# A nanobody against a putative bacterial Se/S carrier protein-like domain

The target is a bacterial protein annotated as containing a putative Se/S carrier protein-like domain. The site combines a helical face with neighbouring strands and a loop.

Target sequence: MRYIATFYSHFGAIRFKNEAHSSVTSIELMPVPRNLSSSCGTCARFEAPDDYTYQCDESGEVEQVVRETDNGFEQIYSST

The starting binder was a 112-residue nanobody, numbered here sequentially rather than by an antibody scheme.

Starting sequence: EVQLVESGGGLVQAGGSLRLSCVASGITIEDHFLAWYRQPPGNERDWVATIYLDLKSYADSVKGRFTVSRDNAKNTLYLQMNSLEPEDTATYYCWDSDNEIWGQGTLVTVSS

The target's helix presented His10, Phe11, Ile14, Lys17 and Asn18. Its strands contributed Ile27 through Pro31 and Thr42, with Gly41 in a loop. The nanobody met the helix mainly with CDR1 and CDR2, and the strands with its framework and CDR3.

All structures and outcomes here came from computational prediction, not measurement. Each variant was compared with its parent, the best design up to that point.

## Trp95Met + Ser97Tyr

Trp95Met + Ser97Tyr decreased predicted affinity. In the parent's CDR3, Trp95 lay against target Pro31 and Ser97 hydrogen-bonded to target Thr42. The variant could not be placed reliably, but losing a ring that suits proline and crowding a small polar site were both plausible costs.

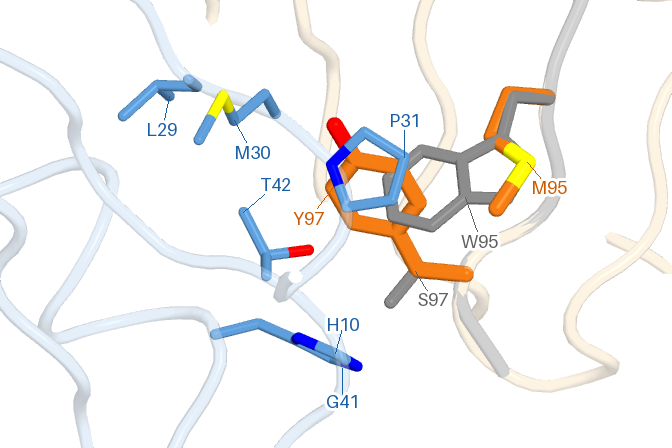
Trp95Met + Ser97Tyr is overlaid on the parent's pose near target Pro31 and Thr42, with old side chains gray, new ones orange and target residues blue. These views use one predicted model apiece and draw its polar contacts as dashes; only those that persist from model to model count as bonds in the text.

## Trp95Val + Ser97Thr

Predicted affinity also fell with Trp95Val + Ser97Thr, and the binding mode was uncertain. Threonine retained a hydroxyl that might have reached target Thr42, while valine offered target Pro31 much less surface than tryptophan. Neither change was tested alone.

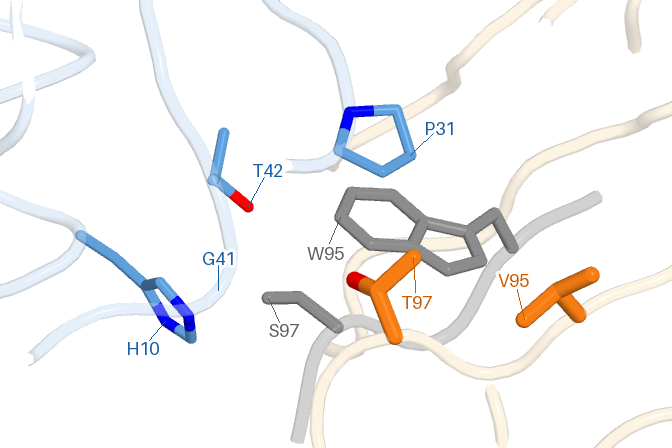
Trp95Val + Ser97Thr is shown with target His10, Pro31, Gly41 and Thr42.

## Phe33Ile + Asp98Tyr

Phe33Ile + Asp98Tyr lowered predicted affinity. Phe33 in CDR1 had bridged target His10, Ile14 and Thr42, whereas Asp98 in CDR3 only grazed His10. No dependable pose emerged, though isoleucine may have been too compact to cover that patch.

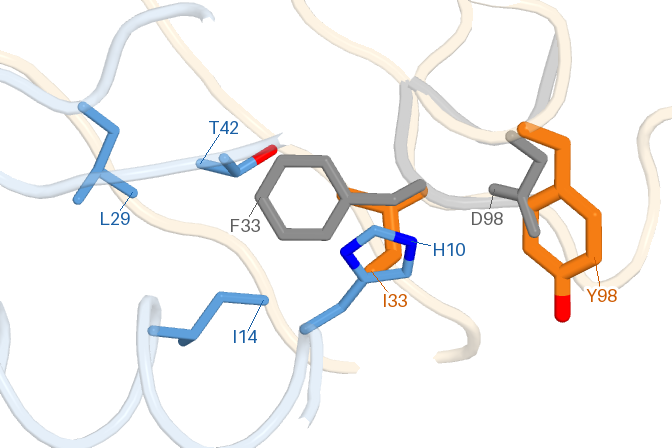
Phe33Ile + Asp98Tyr is overlaid on the parent's pose beside target His10, Ile14 and Thr42.

## Tyr52Phe + Ser57Val + Ser97Lys

With Tyr52Phe + Ser57Val + Ser97Lys, predicted affinity decreased. The ring that had met target His10 and Ile14 was preserved, but the serine hydroxyls bonding to target Asn18 and Thr42 were both removed. Without a trustworthy pose, the three contributions could not be separated.

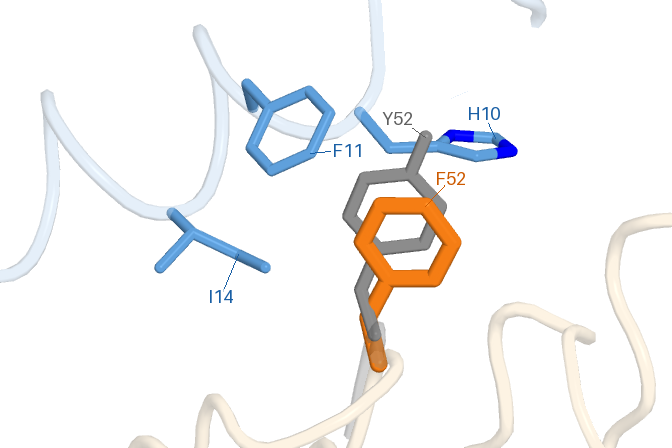
Tyr52Phe is shown with target His10, Phe11 and Ile14.

## Phe33Lys + Lys56Arg + Ser97Gly

Phe33Lys + Lys56Arg + Ser97Gly reduced predicted affinity and left the pose unresolved. Lys56 in CDR2 had hardly reached target Asn18, and arginine kept its charge. The other changes looked more disruptive, putting a charge where Phe33 had covered target Ile14 and removing the hydroxyl that bonded to target Thr42.

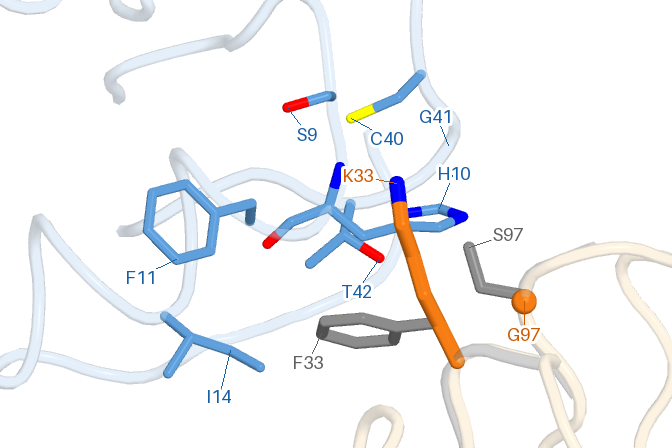
Phe33Lys and Ser97Gly are overlaid on the parent's pose near target His10, Ile14 and Thr42.

## Tyr52Ser

Tyr52Ser alone decreased predicted affinity. The CDR2 tyrosine had rested on target His10 and Ile14, and serine kept a hydroxyl but lost the ring. Although the variant's placement was uncertain, this suggested that the helix needed broad side-chain coverage here.

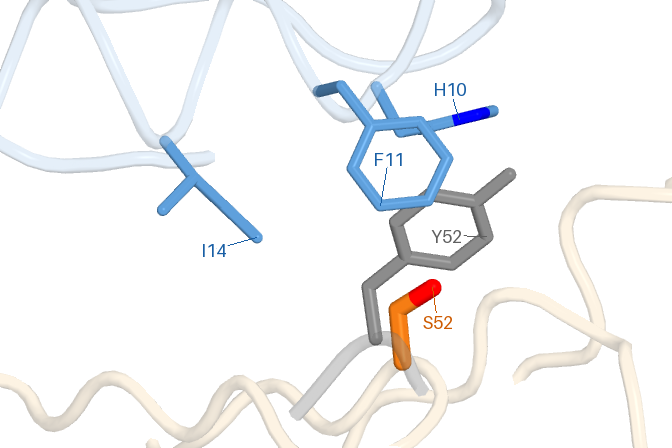
Tyr52Ser is shown against target His10, Phe11 and Ile14.

## Tyr58Glu + Ser97Asp

Tyr58Glu + Ser97Asp greatly increased predicted affinity, and this variant became the parent. Ser97 had bonded only to target Thr42. Asp97 hydrogen-bonded to both His10 and Thr42 on the target and pressed against His10 and Gly41, as a short carboxylate able to accept bonds from two directions could.

In CDR2, Glu58 only brushed target Lys17, losing the backbone hydrogen bond made by Tyr58. Framework Tyr37 also lost its bond to the target's Leu29 backbone. The contacts thus pointed to Asp97 as the likelier contributor, without isolating it.

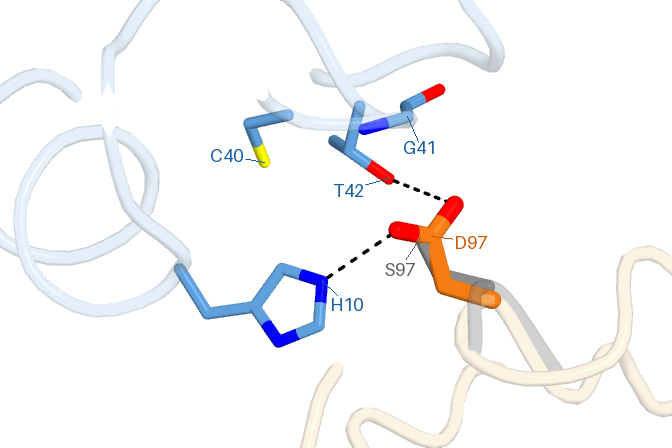
Ser97Asp is shown with target His10, Gly41 and Thr42.

## Leu53Ile + Ser57Asp

Predicted affinity dropped sharply with Leu53Ile + Ser57Asp, and no reliable pose remained. In CDR2, Leu53 had only skimmed target Phe11, while Ser57 bonded to target Asn18. Despite target Lys17 nearby, a carboxylate may have been costly to bury beside target Ile14.

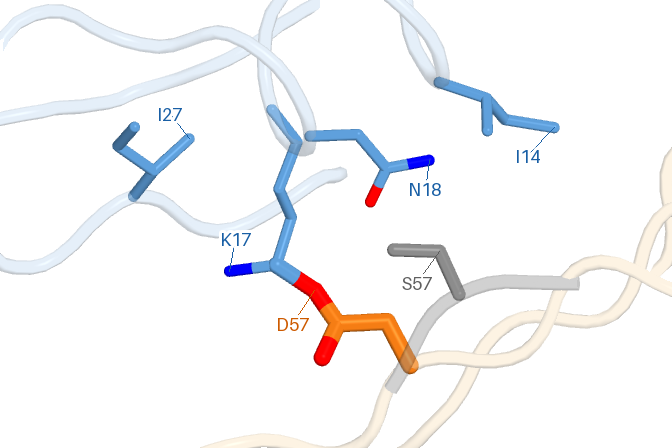
Ser57Asp is shown with target Ile14, Lys17 and Asn18.

## Leu55Ile + Glu58Tyr + Asp97Ser

Leu55Ile + Glu58Tyr + Asp97Ser produced a large decrease in predicted affinity. It restored the starting residues at 58 and 97, giving up the aspartate that linked target His10 and Thr42. It also moved the branch point of CDR2 Leu55, which had packed against target Phe11 and Ile14. The pose was too uncertain to apportion the loss.

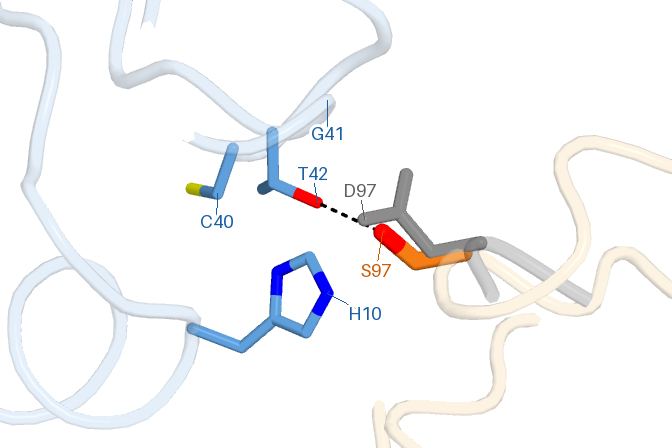
Asp97Ser is shown with target His10, Gly41 and Thr42.

## Ser57Ala

Ser57Ala increased predicted affinity and was carried forward. Serine's hydrogen bond to target Asn18 disappeared, and alanine instead nestled against target Lys17. Lysine has a long hydrocarbon stem, and a methyl group beside it may have been worth more than a hydroxyl that had to shed water to bond.

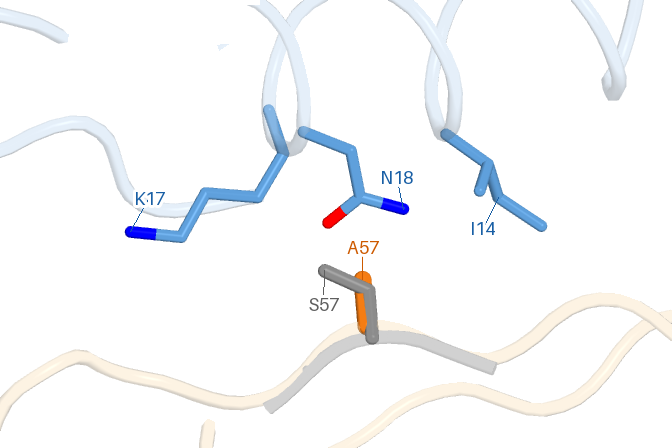
Ser57Ala is shown with target Ile14, Lys17 and Asn18.

## Tyr52Phe + Ala57Met

Tyr52Phe + Ala57Met sharply decreased predicted affinity. Phe52 kept tyrosine's contacts with target His10, Phe11 and Ile14, while Met57 reached Ile14 as well as Lys17. Binder Asp97 gained packing on target His10, but binder Thr50 left Ile14 and binder Lys56 lost a backbone bond to target Asn18. Methionine may have pushed CDR2 out of place, though the missing tyrosine hydroxyl could also have mattered.

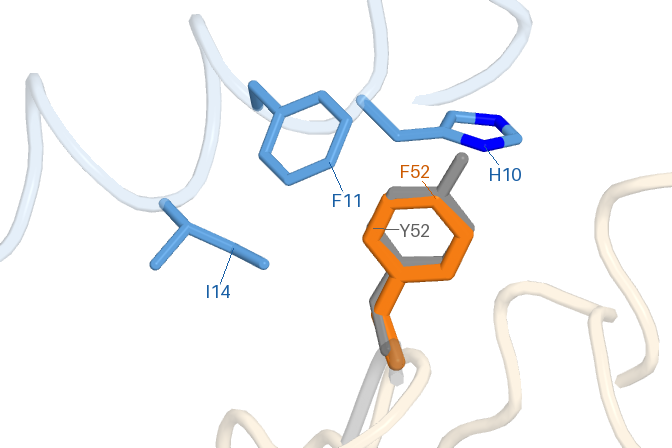
Tyr52Phe is shown beside target His10, Phe11 and Ile14.

## Asp98Phe

Predicted affinity declined with Asp98Phe. Aspartate had scarcely met target His10, whereas phenylalanine packed against it. That added contact did not explain the loss.

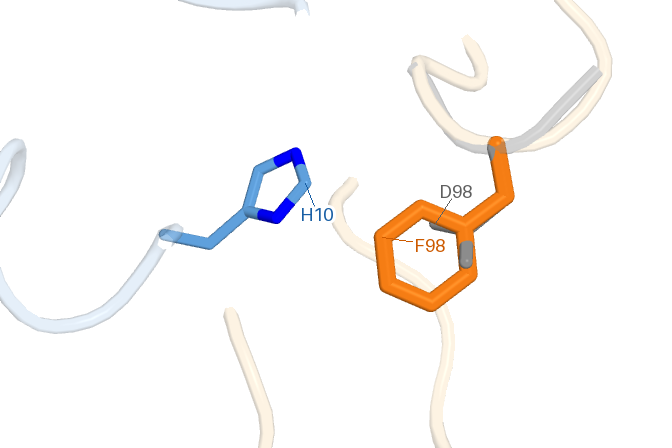
Asp98Phe is shown next to target His10.

## Thr50Ser + Lys56Ile + Glu58Tyr

Thr50Ser + Lys56Ile + Glu58Tyr, all in CDR2, raised predicted affinity and gave the next parent. Ser50 gave up threonine's packing on target Ile14 and only grazed target Leu29. Ile56 kept the backbone bond to target Asn18, and Tyr58, like glutamate, made little contact with target Lys17.

Binder Tyr52 also left target Ile14, while framework Asp46 no longer sat close to target Glu28. Relief of that repulsion may have helped, but the contacts offered no clear explanation. Glu58 was evidently dispensable in this setting.

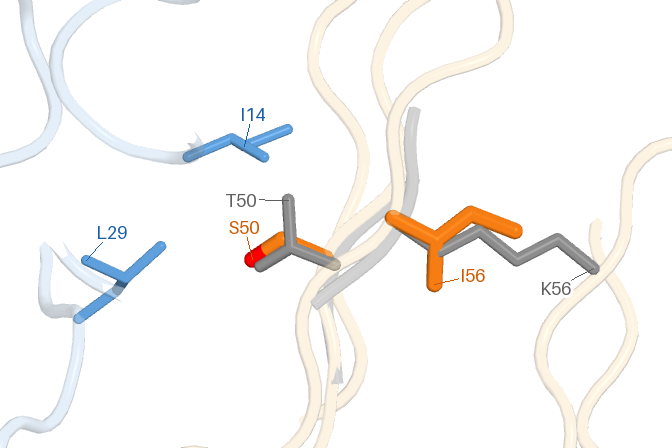
Thr50Ser and Lys56Ile are shown with target Ile14 and Leu29.

## Tyr52Lys + Ile56Leu + Asp97Gly

Tyr52Lys + Ile56Leu + Asp97Gly cut predicted affinity steeply. Lys52 retained contact with target Phe11 but lost His10, and Leu56 preserved the backbone bond to target Asn18. Gly97 lost all of aspartate's bonds to target His10 and Thr42, including one to the Thr42 backbone. Binder Tyr37 regained its bond to target Leu29 and binder Leu53 met Phe11, apparently without compensating for the weakened hold around His10.

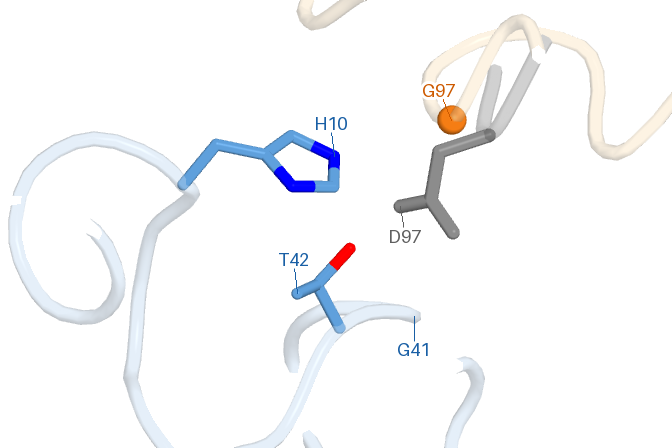
Asp97Gly is shown with target His10, Gly41 and Thr42.

## Leu53Ile + Tyr58Ile + Asp97Ser

A large fall in predicted affinity followed Leu53Ile + Tyr58Ile + Asp97Ser. Both isoleucines were peripheral, just brushing target Phe11 and Lys17, respectively. Ser97 kept a bond to target Thr42 but lost His10, Gly41 and the Thr42 backbone, which was the likeliest cost. Binder Tyr37 bonded to target Leu29 again, but binder Asp46 and Lys63 approached the like charges of target Glu28 and Lys17.

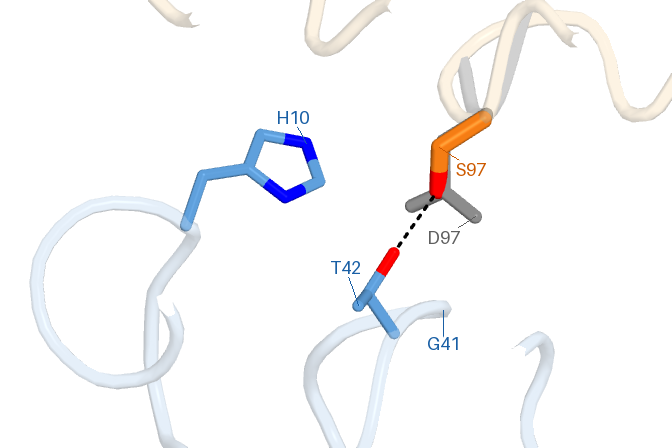
Asp97Ser is shown beside target His10, Gly41 and Thr42.

## Ala57Gly

Ala57Gly strongly decreased predicted affinity. Glycine lost the packing against target Lys17 and only skirted target Ile14 and Asn18. Removing the methyl group probably left a gap, and may have loosened the backbone too.

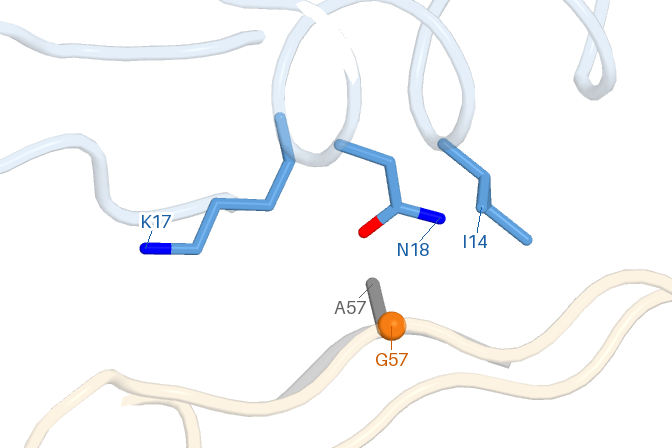
Ala57Gly is shown with target Ile14, Lys17 and Asn18.

## Ala57Thr

Predicted affinity fell just as decisively with Ala57Thr. Threonine kept contact with target Lys17, added Ile14 and hydrogen-bonded to Asn18, so lost contacts were not the explanation. Taken with serine and glycine, the result suggested a tight space suited to a methyl group, where a hydroxyl or extra bulk carried a cost.

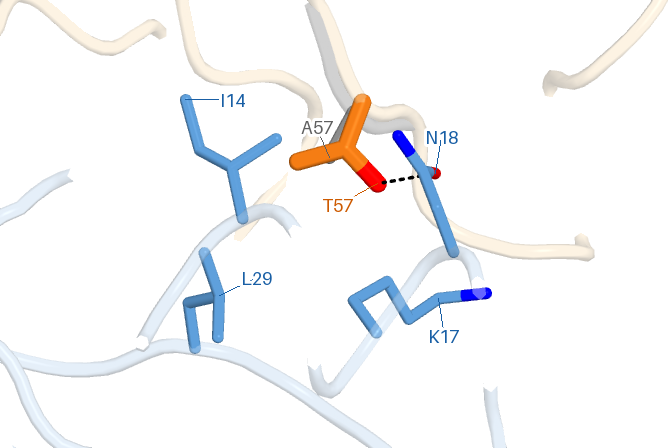
Ala57Thr is shown with target Ile14, Lys17, Asn18 and Leu29.

## Leu55Met + Asp97Asn

Leu55Met + Asp97Asn greatly reduced predicted affinity. Met55 covered target Phe11 and Ile14 as leucine had. Asn97 retained target Gly41 and a bond to Thr42, but lost the bonds to His10 and the Thr42 backbone. Binder Leu53 gained contact with Phe11, while framework Trp102 left target Pro31. Since asparagine nearly matches aspartate in shape, the charge or second acceptor oxygen probably mattered, although methionine's share was unknown.

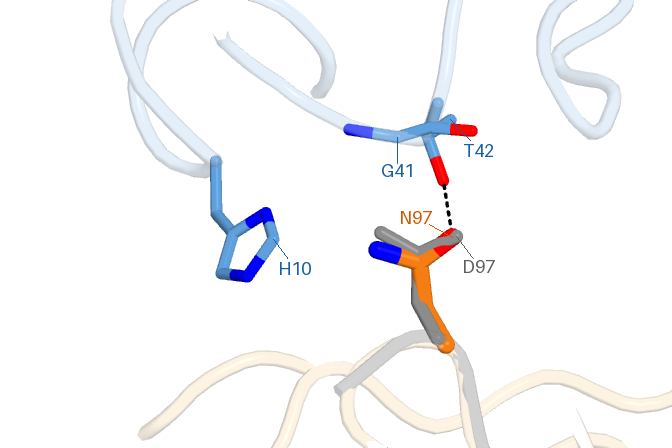
Asp97Asn is shown with target His10, Gly41 and Thr42.

## The final design and what the target wants

The best design carried Thr50Ser + Lys56Ile + Ser57Ala + Ser97Asp. Its predicted affinity was far above that of the start, and its interface was modelled with confidence.

Final sequence: EVQLVESGGGLVQAGGSLRLSCVASGITIEDHFLAWYRQPPGNERDWVASIYLDLIAYADSVKGRFTVSRDNAKNTLYLQMNSLEPEDTATYYCWDDDNEIWGQGTLVTVSS

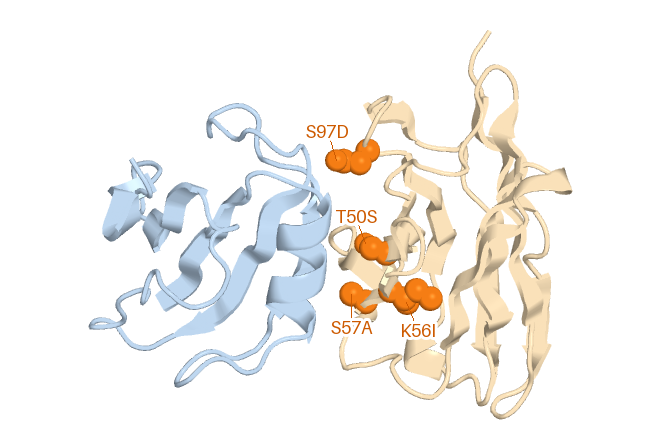
The final complex is shown with the target pale blue, the binder pale orange and side chains differing from the start as orange spheres.

The predictions favored aspartate at binder position 97, bridging target His10 and Thr42 beside Gly41, although it was always changed alongside other residues. At binder position 57 they favored alanine against target Lys17, preferring it directly to serine, glycine and threonine. Ser50 and Ile56 were supported only as part of a combined change.

The favored designs also kept broad hydrophobic coverage. Binder Phe33, Tyr52 and Leu55 covered target His10, Phe11 and Ile14, while binder Tyr37, Trp95 and Trp102 gathered around target Pro31. Binder Trp47 spanned target Lys17, Glu28 and Leu29, and binder Asp60 formed a salt bridge with Lys17. Of these positions, only Tyr52 was tested alone.

The predictions argued against shrinking the aromatics, giving up the carboxylate at 97, enlarging or removing the methyl at 57, and placing phenylalanine at 98. An extra contact or hydrogen bond did not by itself mean higher predicted affinity.